Shaping a nanobody against a bacterial GIY-YIG nuclease family protein

The target was a bacterial GIY-YIG nuclease family protein, or possibly one domain of it: MGTFHSDKGPLHGITVVVRTNTNAVYIGRCDTQTPTGIFLNDADKHAEGQDGKSNEDYIKTAAQWGHWPRIPQVVVPAEEITEVVRLAEIRKS

The starting binder was a 126-residue nanobody: QVQLVESGGGLVQPGGSLRLSCAASGFTFSSYATVYLGWFRQAPGQGLEAVAAISANGGPTYYADSVKGRFTISRDNSKNTLYLQMNSLRAEDTAVYYCAALVTPYDDPDRYIAYWGQGTLVTVSS

The two are predicted to dock like this:
């Protein structure tokens, strides 16, 4: 199945939350989404319980105040991804 | 044009103190829906490490475990200036320190814009 040959995709430039089947979540600016994974710039990774916060509390805090990008670039493998949502959508909920 | 300019770096002995400043120009923090301000550092041959961050308007702060209790981040929104007070400095604090501003505009809340300074060198050595 071919794409429009845009490696950027509809989420390019958009800050997303990437939920995974591991104990971690990611927040970052989507560069591109490919069959192998999602490429994030200015990203952060949070594991359940890290810094005394659940992943859901971490996400709510980031939705309200923004995230602090500790990881300049990361690729989240496609097989780990369970959900990709815009951080701004969470901010409105 | 948006600029972040760091100052206050230099050579200091272990146990000493430095105060870094980051002056922002070309934008006003209140022009954005969210603003996160912070410091990163990079030692020679190592990756970029997040040091400390503060959200604007009373949100959370962050400190790397390696600097908790020794470094204090603060801001003065009226002057568009971010500060890092570094006390009890150690050799491992030697790095180039970068100021960063990470913002979301009101009219495009999906967009995430990062502004970076050029860095200021901190050397902690006997």
């Amino acid at each position: 199945m071919g794409t429009f040959h845009s490696d950027k995709g509809p989420l390019h430039g958009i800050t997303v939350v990437v939920r995974t089947n591991t104990n971690a979540v990611y927040i970052g600016r989507c560069d591109t989404q490919t069959p192998t994974g999602i490429f994030l710039n200015d990203a952060d990774k949070h594991a359940e319980g890290q810094d005394g916060k659940s992943n859901e509390d971490y996400i709510k805090t980031a939705a309200q105040w923004g995230h602090w990008p500790r990881i300049p670039q990361v690729v989240v493998p496609a097989e780990e991804i369970t959900e990709v949502v815009r951080l701004a959508e969470i901010r409105k909920s | 044009q948006v600029q972040l300019v760091e100052s206050g770096g230099g050579l200091v002995q272990p146990g000493g103190s430095l105060r870094l400043s980051c002056a922002a120009s070309g934008f006003t923090f209140s022009s954005y829906a969210t603003v996160y301000l912070g410091w990163f550092r990079q030692a020679p041959g190592q990756g970029l490490e997040a040091v400390a961050a503060i959200s604007a308007n009373g949100g959370p702060t962050y400190y790397a475990d390696s600097v908790k209790g020794r470094f204090t981040i603060s801001r003065d929104n009226s002057k568009n200036t971010l500060y890092l007070q570094m006390n009890s400095l150690r050799a491992e604090d030697t790095a180039v320190y970068y100021c960063a501003a990470l913002v979301t505009p009101y009219d495009d809340p999906d967009r995430y814009i990062a502004y970076w300074g050029q860095g200021t060198l901190v050397t902690v050595s006997s």

The site included the target's stretch from Thr61 to Pro72, which runs from a helix into a loop, along with its residues His12 to Thr15, Arg29, Asp42, Arg86 and Ala88. Residues are numbered sequentially along each chain, not by an antibody scheme. All structures were modelled, and every effect on binding is an estimate that no experiment has checked.

Each step mutated the incumbent, the best design so far, and was judged against it. The first incumbent was the starting nanobody, which could not be placed reliably on the target.

Step 1 put aspartate in place of Thr34 in CDR1 and arginine in place of Tyr62 in CDR2. Predicted binding was reduced. Neither design had a dependable position on the target, so contacts could not explain the loss.

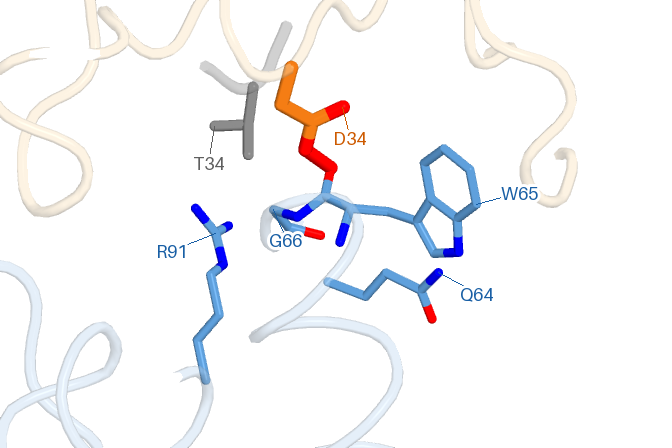
Aspartate in place of Thr34, with the old side chain gray, the new one orange, and target residues Gln64, Trp65, Gly66 and Arg91 blue. The close-ups each come from a single predicted structure, whose polar contacts are dashed; the text follows the consensus of the predictions, so the two can differ.

Step 2 tried lysine in place of Pro60 in CDR2, which was predicted to diminish binding. A rigid residue became flexible and charged, but the docking stayed too uncertain to supply a reason.

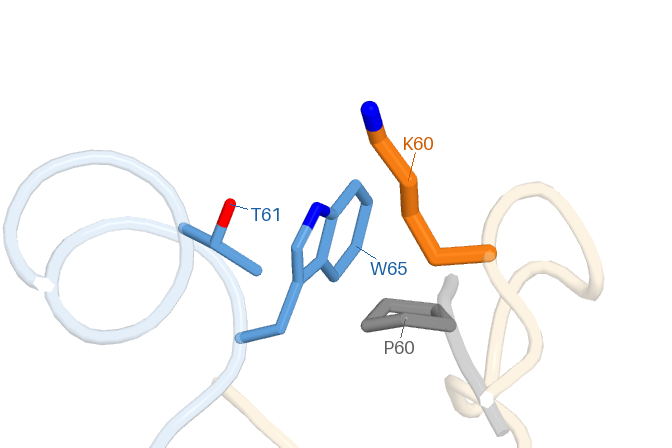
Lysine in place of Pro60, with target residues Thr61 and Trp65.

Step 3 combined threonine in place of Gly58 in CDR2 with valine in place of Tyr112 in CDR3. Predicted binding was reduced. There were still no trustworthy contacts to interpret, and the starting sequence remained the incumbent.

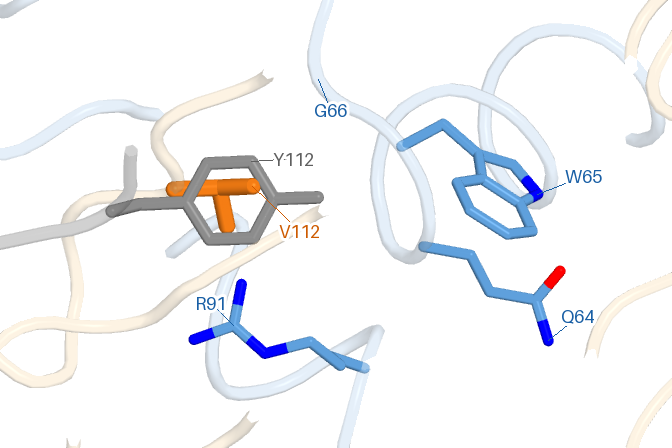
Valine in place of Tyr112, with the old binder laid onto the new pose beside target residues Gln64, Trp65, Gly66 and Arg91.

Step 4 put serine in place of Thr28 in CDR1 and threonine in place of Tyr112. The modelled interface improved greatly, and both mutations were carried forward. The nanobody now took up a defined position, with its Thr112 resting against the target's strand residue Thr15 and hydrogen bonding to it. Ser28 made no consistent contact with the target. This suggested that Thr112 mattered more, although the paired mutations could not be credited separately.

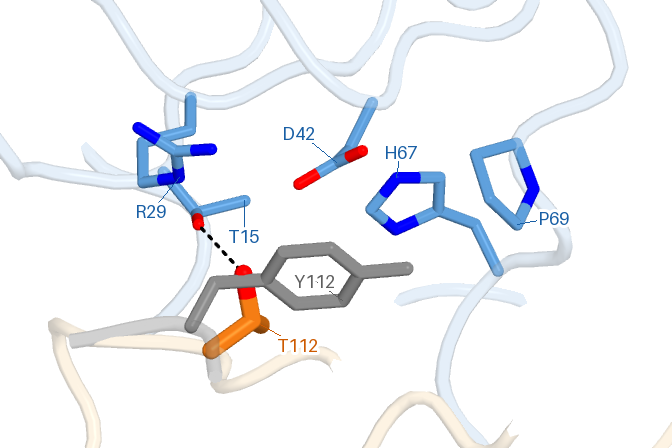
Threonine in place of Tyr112, with target residues Thr15, Arg29, Asp42, His67 and Pro69.

Step 5 tested valine in place of Thr112. Predicted binding was sharply reduced, and the nanobody lost its defined position. Valine has nearly the shape of threonine but carries a methyl group instead of the hydroxyl. The hydrogen bond to the target's Thr15 therefore seemed to supply something that shape alone could not.

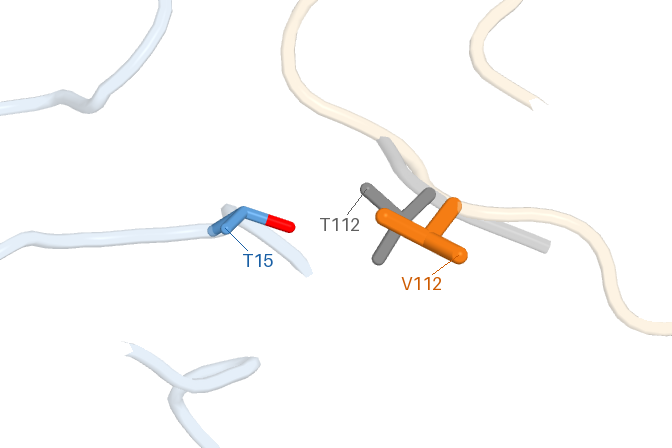
Valine in place of Thr112, with target residue Thr15.

Step 6 introduced lysine in place of Pro60, and the modelled interface deteriorated severely. The proline had lain against Thr61 in the target's helix, whereas the lysine variant could not be docked with confidence. Proline's compact ring may have provided both a close fit and a restraint on CDR2.

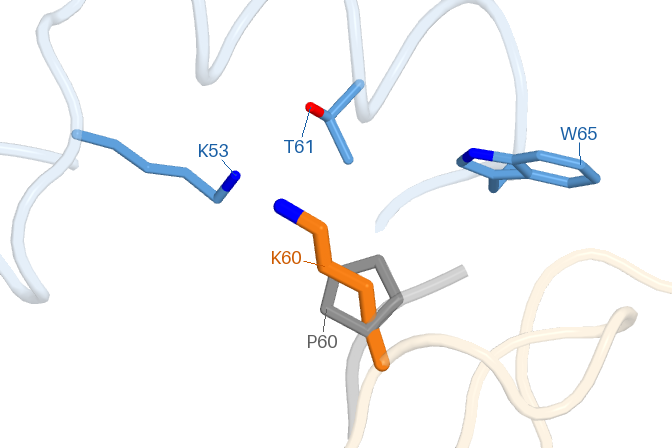
Lysine in place of Pro60, with the variant laid onto the earlier pose beside target residues Lys53, Thr61 and Trp65.

Step 7 put leucine in place of Val35 in CDR1. Predicted binding was reduced. Both side chains only grazed the target's Trp65, so the contacts did not explain the difference.

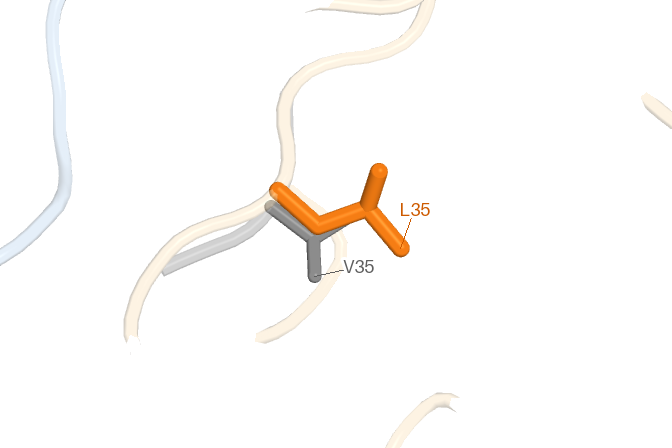
Leucine in place of Val35, with no target residue near enough to be drawn.

Step 8, histidine in place of Leu102 in CDR3, was predicted to boost binding and gave a new incumbent. Leucine had touched the target's loop at His67 and Pro69. Histidine kept those contacts, reached Trp68 in the same loop and formed a hydrogen bond to the backbone of His67. Its flat, polar ring apparently suited a surface offering both rings and exposed backbone, enough to outweigh the loss of a hydrogen bond from the binder's Arg111 to the backbone of the target's Gly13.

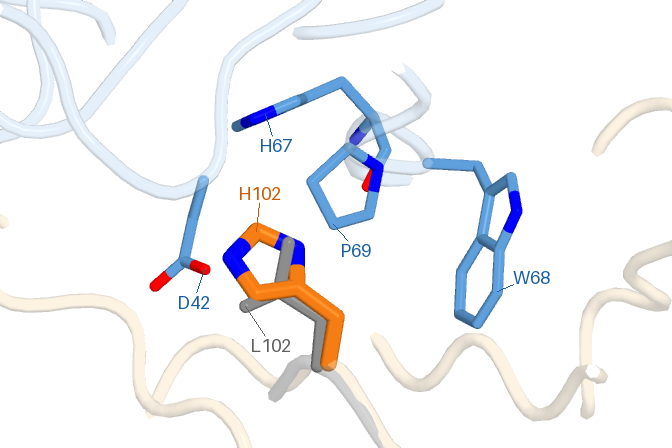
Histidine in place of Leu102, with target residues Asp42, His67, Trp68 and Pro69.

Step 9 tried valine in place of Thr112, now alongside His102. Predicted binding was greatly reduced. The hydrogen bond to the target's Thr15 was no longer available, and the docking became uncertain. His102 evidently could not make up for the missing hydroxyl.

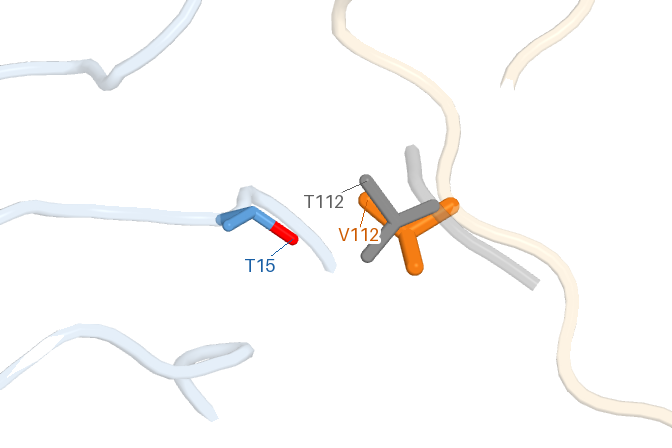
Valine in place of Thr112, with the variant laid onto the earlier pose beside target residue Thr15.

Step 10 put arginine in place of His102, and the modelled interface deteriorated sharply. The histidine's fit against the target's His67, Trp68 and Pro69 gave way to an unsettled complex. Since leucine had also been accommodated here, arginine was probably too long, or its charge unsuitable.

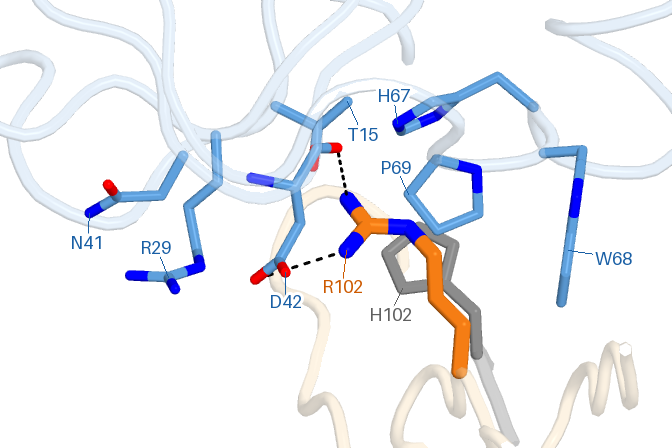
Arginine in place of His102, with target residues including Asp42, His67, Trp68 and Pro69.

Step 11 paired tyrosine in place of Thr34 with tryptophan in place of Thr104 in CDR3. Together they were predicted to diminish binding greatly. Thr34 had rested on the target's Trp65 and Gly66, while Thr104 only brushed its Arg91. The tyrosine met the target's Gln64, Trp65 and Arg91, hydrogen bonding to Arg91 and the Gln64 backbone, and the tryptophan lay against its Gly66 and His67.

Elsewhere, gains included a hydrogen bond from the binder's Tyr36 to the target's Gly66 backbone, but the binder's His102 lost its hold on the target's His67, and Tyr62 parted from the target's Arg70. The large rings may have displaced better interactions than they created, though neither could be blamed alone.

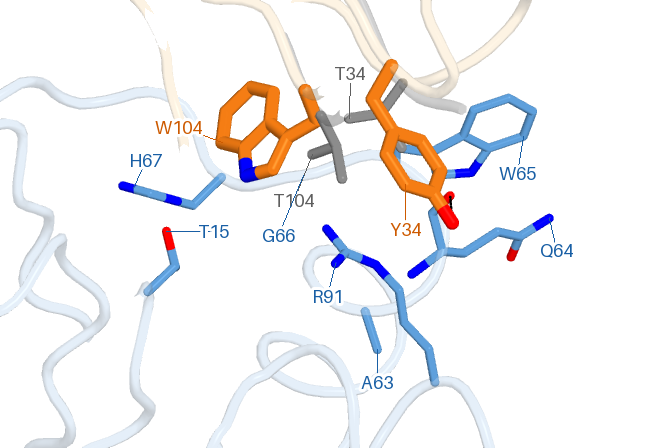
Tyrosine in place of Thr34 and tryptophan in place of Thr104, with target residues including Gln64, Trp65, Gly66, His67 and Arg91.

Step 12 tested lysine in place of Pro60 in the incumbent carrying His102. Predicted binding was strongly reduced. Without the proline that had met the target's Thr61, no reliable arrangement emerged. Lysine had now fared poorly in three backgrounds.

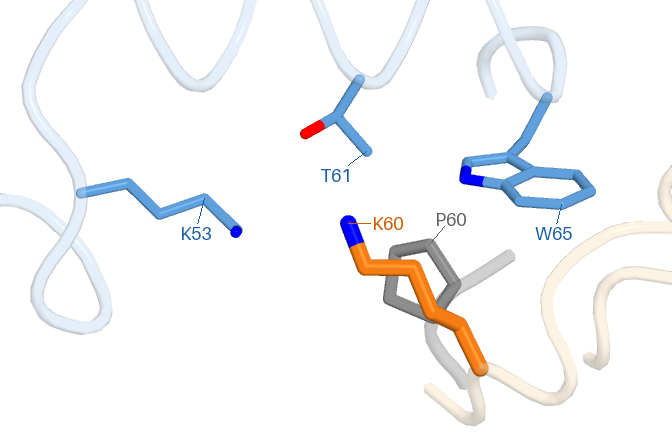
Lysine in place of Pro60, with the variant superimposed on the earlier pose beside target residues Lys53, Thr61 and Trp65.

Step 13 put isoleucine in place of Ala114 in CDR3. The modelled interface improved, and the mutation was kept. Alanine had scarcely reached the target's loop residue Asp42, whereas isoleucine sat against it. Because isoleucine's side chain cannot pair with a charge, the gain probably came from filling space.

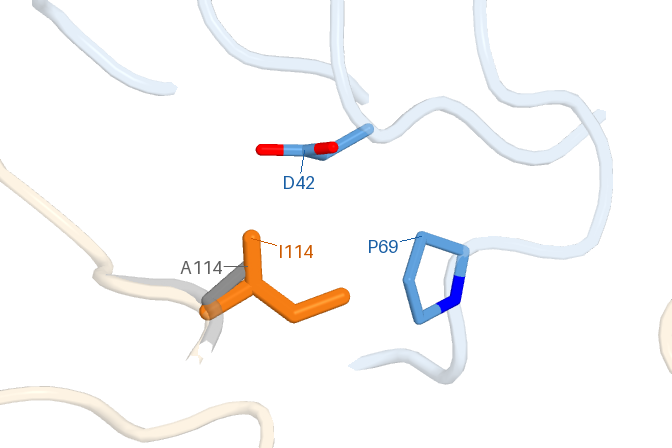
Isoleucine in place of Ala114, with target residues Asp42 and Pro69.

Step 14, histidine in place of Tyr62, left predicted binding essentially unchanged. Tyrosine had spanned the target's Trp68 and Arg70, and the smaller ring met only Trp68. The binder's Arg111 and Ile114 also lost contact with the target's Gly13 and Asp42, respectively. Keeping a ring against Trp68 may have been sufficient, though the contacts did not show why the losses cost so little. The incumbent retained tyrosine.

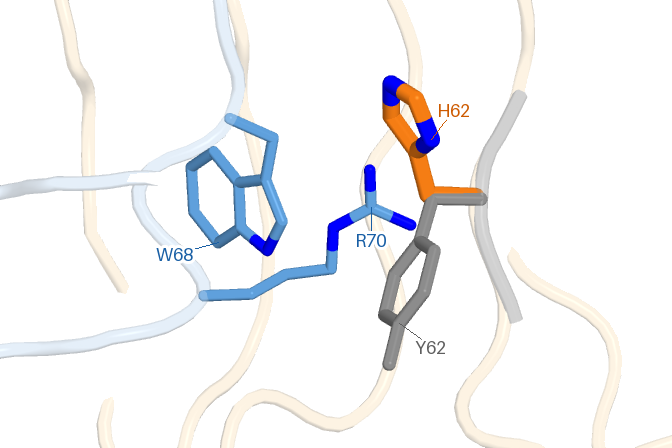
Histidine in place of Tyr62, with target residues Trp68 and Arg70.

Step 15 introduced glutamate in place of Pro109 in CDR3. Predicted binding was about the same. Proline's contact with the target's helical Ala88 was exchanged for a salt bridge to its Arg91. Surface salt bridges often yield little because both charges must give up water, which might explain the even trade. Proline stayed.

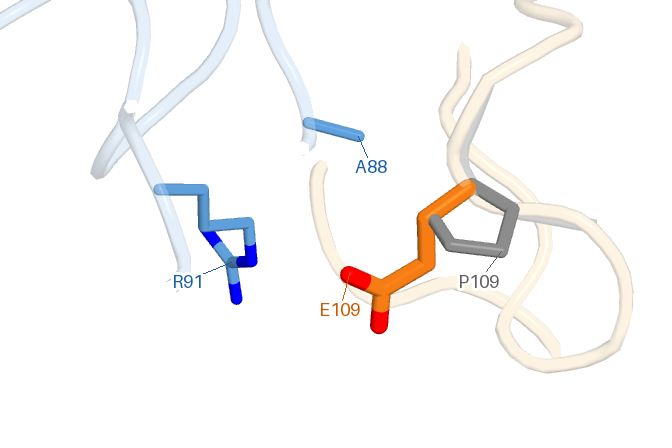
Glutamate in place of Pro109, with target residues Ala88 and Arg91.

Step 16 put phenylalanine in place of Gly59 in CDR2, and the modelled interface deteriorated. Glycine had lightly touched the target's Trp65, but phenylalanine found no lasting partner. The binder's Thr34, Phe40 and Pro60 also lost their respective contacts with the target's Gly66, Pro69 and Thr61. The loop may have needed glycine's small size or backbone freedom to seat the nanobody.

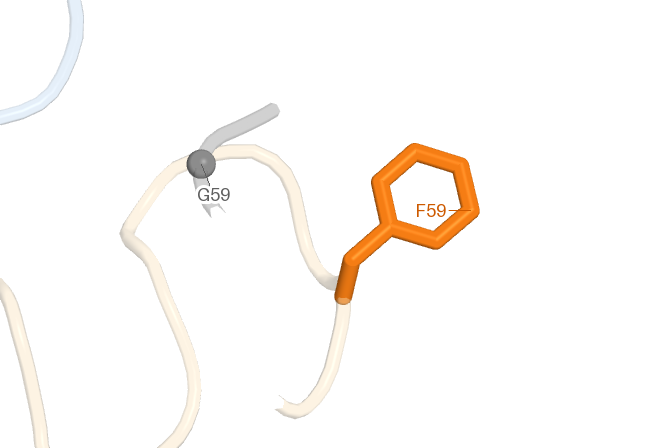
Phenylalanine in place of Gly59, with the old binder laid onto the new pose and no target residue near enough to be drawn.

Step 17 combined threonine in place of Asp110 with leucine in place of Thr112, both in CDR3. Predicted binding was greatly reduced. Asp110 had engaged the target's strands through contact with Ile14, a salt bridge to Arg86 and a backbone-to-backbone hydrogen bond with Thr15. Threonine kept only the Ile14 contact. Leu112 gave up the hydrogen bond to the target's Thr15 and leaned instead on its Asp42 and Pro69.

Among other shifts, the binder's Tyr36 gained a hydrogen bond to the target's backbone while His102 lost its own. Removing CDR3's polar anchors was the likely cause, but replacing Thr112 alone had already been very costly, so Asp110's share remained unknown.

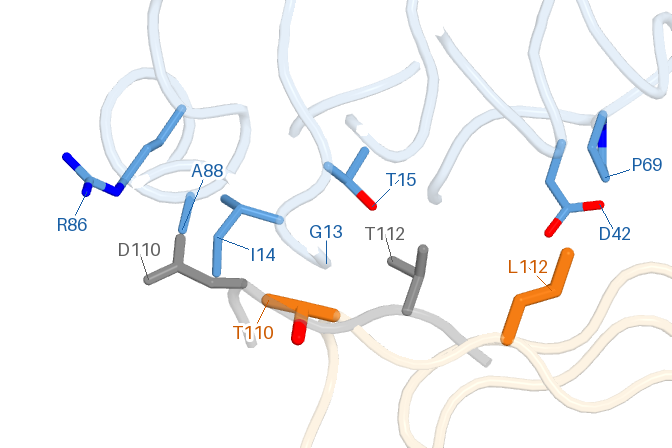
Threonine in place of Asp110 and leucine in place of Thr112, with target residues including Ile14, Thr15, Asp42, Pro69 and Arg86.

Step 18 put tryptophan in place of Thr104 and valine in place of Arg111, both in CDR3. The modelled interface deteriorated severely. Arg111 had lain along the target's Gly13 and Ile14 and hydrogen bonded to its His12 backbone, and valine held none of these. Tryptophan reached the target's Gly66, Leu87 and Arg91, where threonine had lacked a steady partner. The binder's Val35 and Ile114 gained contacts, while its Thr34 and Phe40 lost some. Either the missing arginine or the added bulk could have been responsible, and neither mutation was kept.

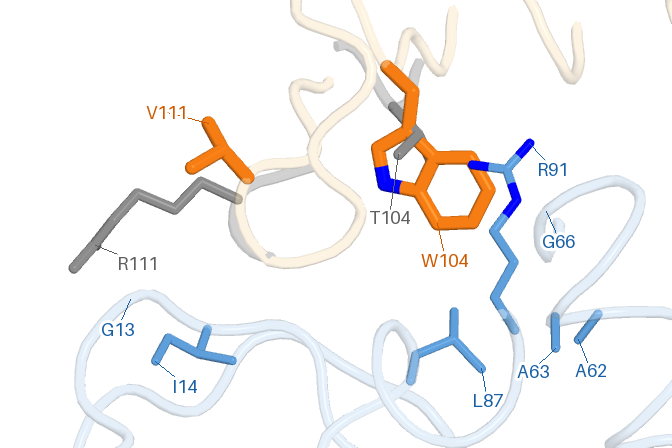
Tryptophan in place of Thr104 and valine in place of Arg111, with target residues including Gly13, Ile14, Gly66, Leu87 and Arg91.

The best design overall carried Ser28, His102, Thr112 and Ile114. Its interface was modelled with confidence, and predicted binding was greatly improved over the start.

Its sequence was: QVQLVESGGGLVQPGGSLRLSCAASGFSFSSYATVYLGWFRQAPGQGLEAVAAISANGGPTYYADSVKGRFTISRDNSKNTLYLQMNSLRAEDTAVYYCAAHVTPYDDPDRTIIYWGQGTLVTVSS

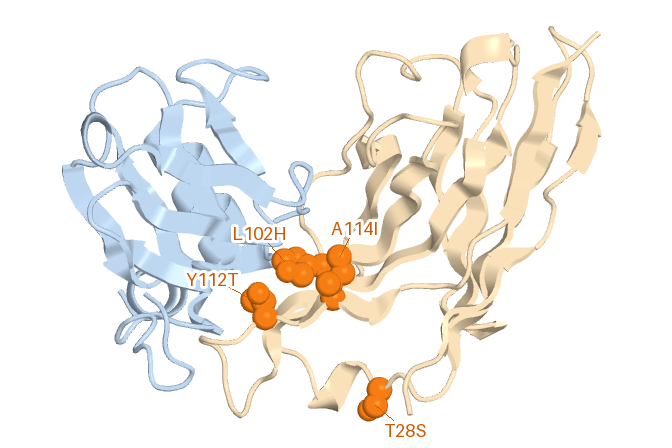
The final complex, with the target pale blue, the binder pale orange and the side chains that differ from the start as orange spheres.

The predictions favored a binder whose CDR3 joined the target's strands to its His67 to Pro69 loop. The clearest preferences were for threonine at binder position 112, offering a hydroxyl to the target's Thr15, histidine at 102, bonding to the loop's backbone, and isoleucine over alanine at 114, reaching the target's Asp42. The binder's Asp110 and Arg111 added polar links to the target's Arg86 and His12, although neither was tested alone.

Beyond CDR3, the favored design covered the target's Trp65 to Arg70 with residues including Thr34 and the aromatic Tyr36, Phe40 and Tyr62, and set Pro60 against the target's helix. Histidine at binder position 62 and glutamate at 109 were tolerated without benefit. The predictions argued against valine at 112, arginine at 102, lysine at 60, phenylalanine at 59 and leucine at 35. They also disfavored the combinations that put large rings at 34 or 104, where new contacts came at the expense of established ones.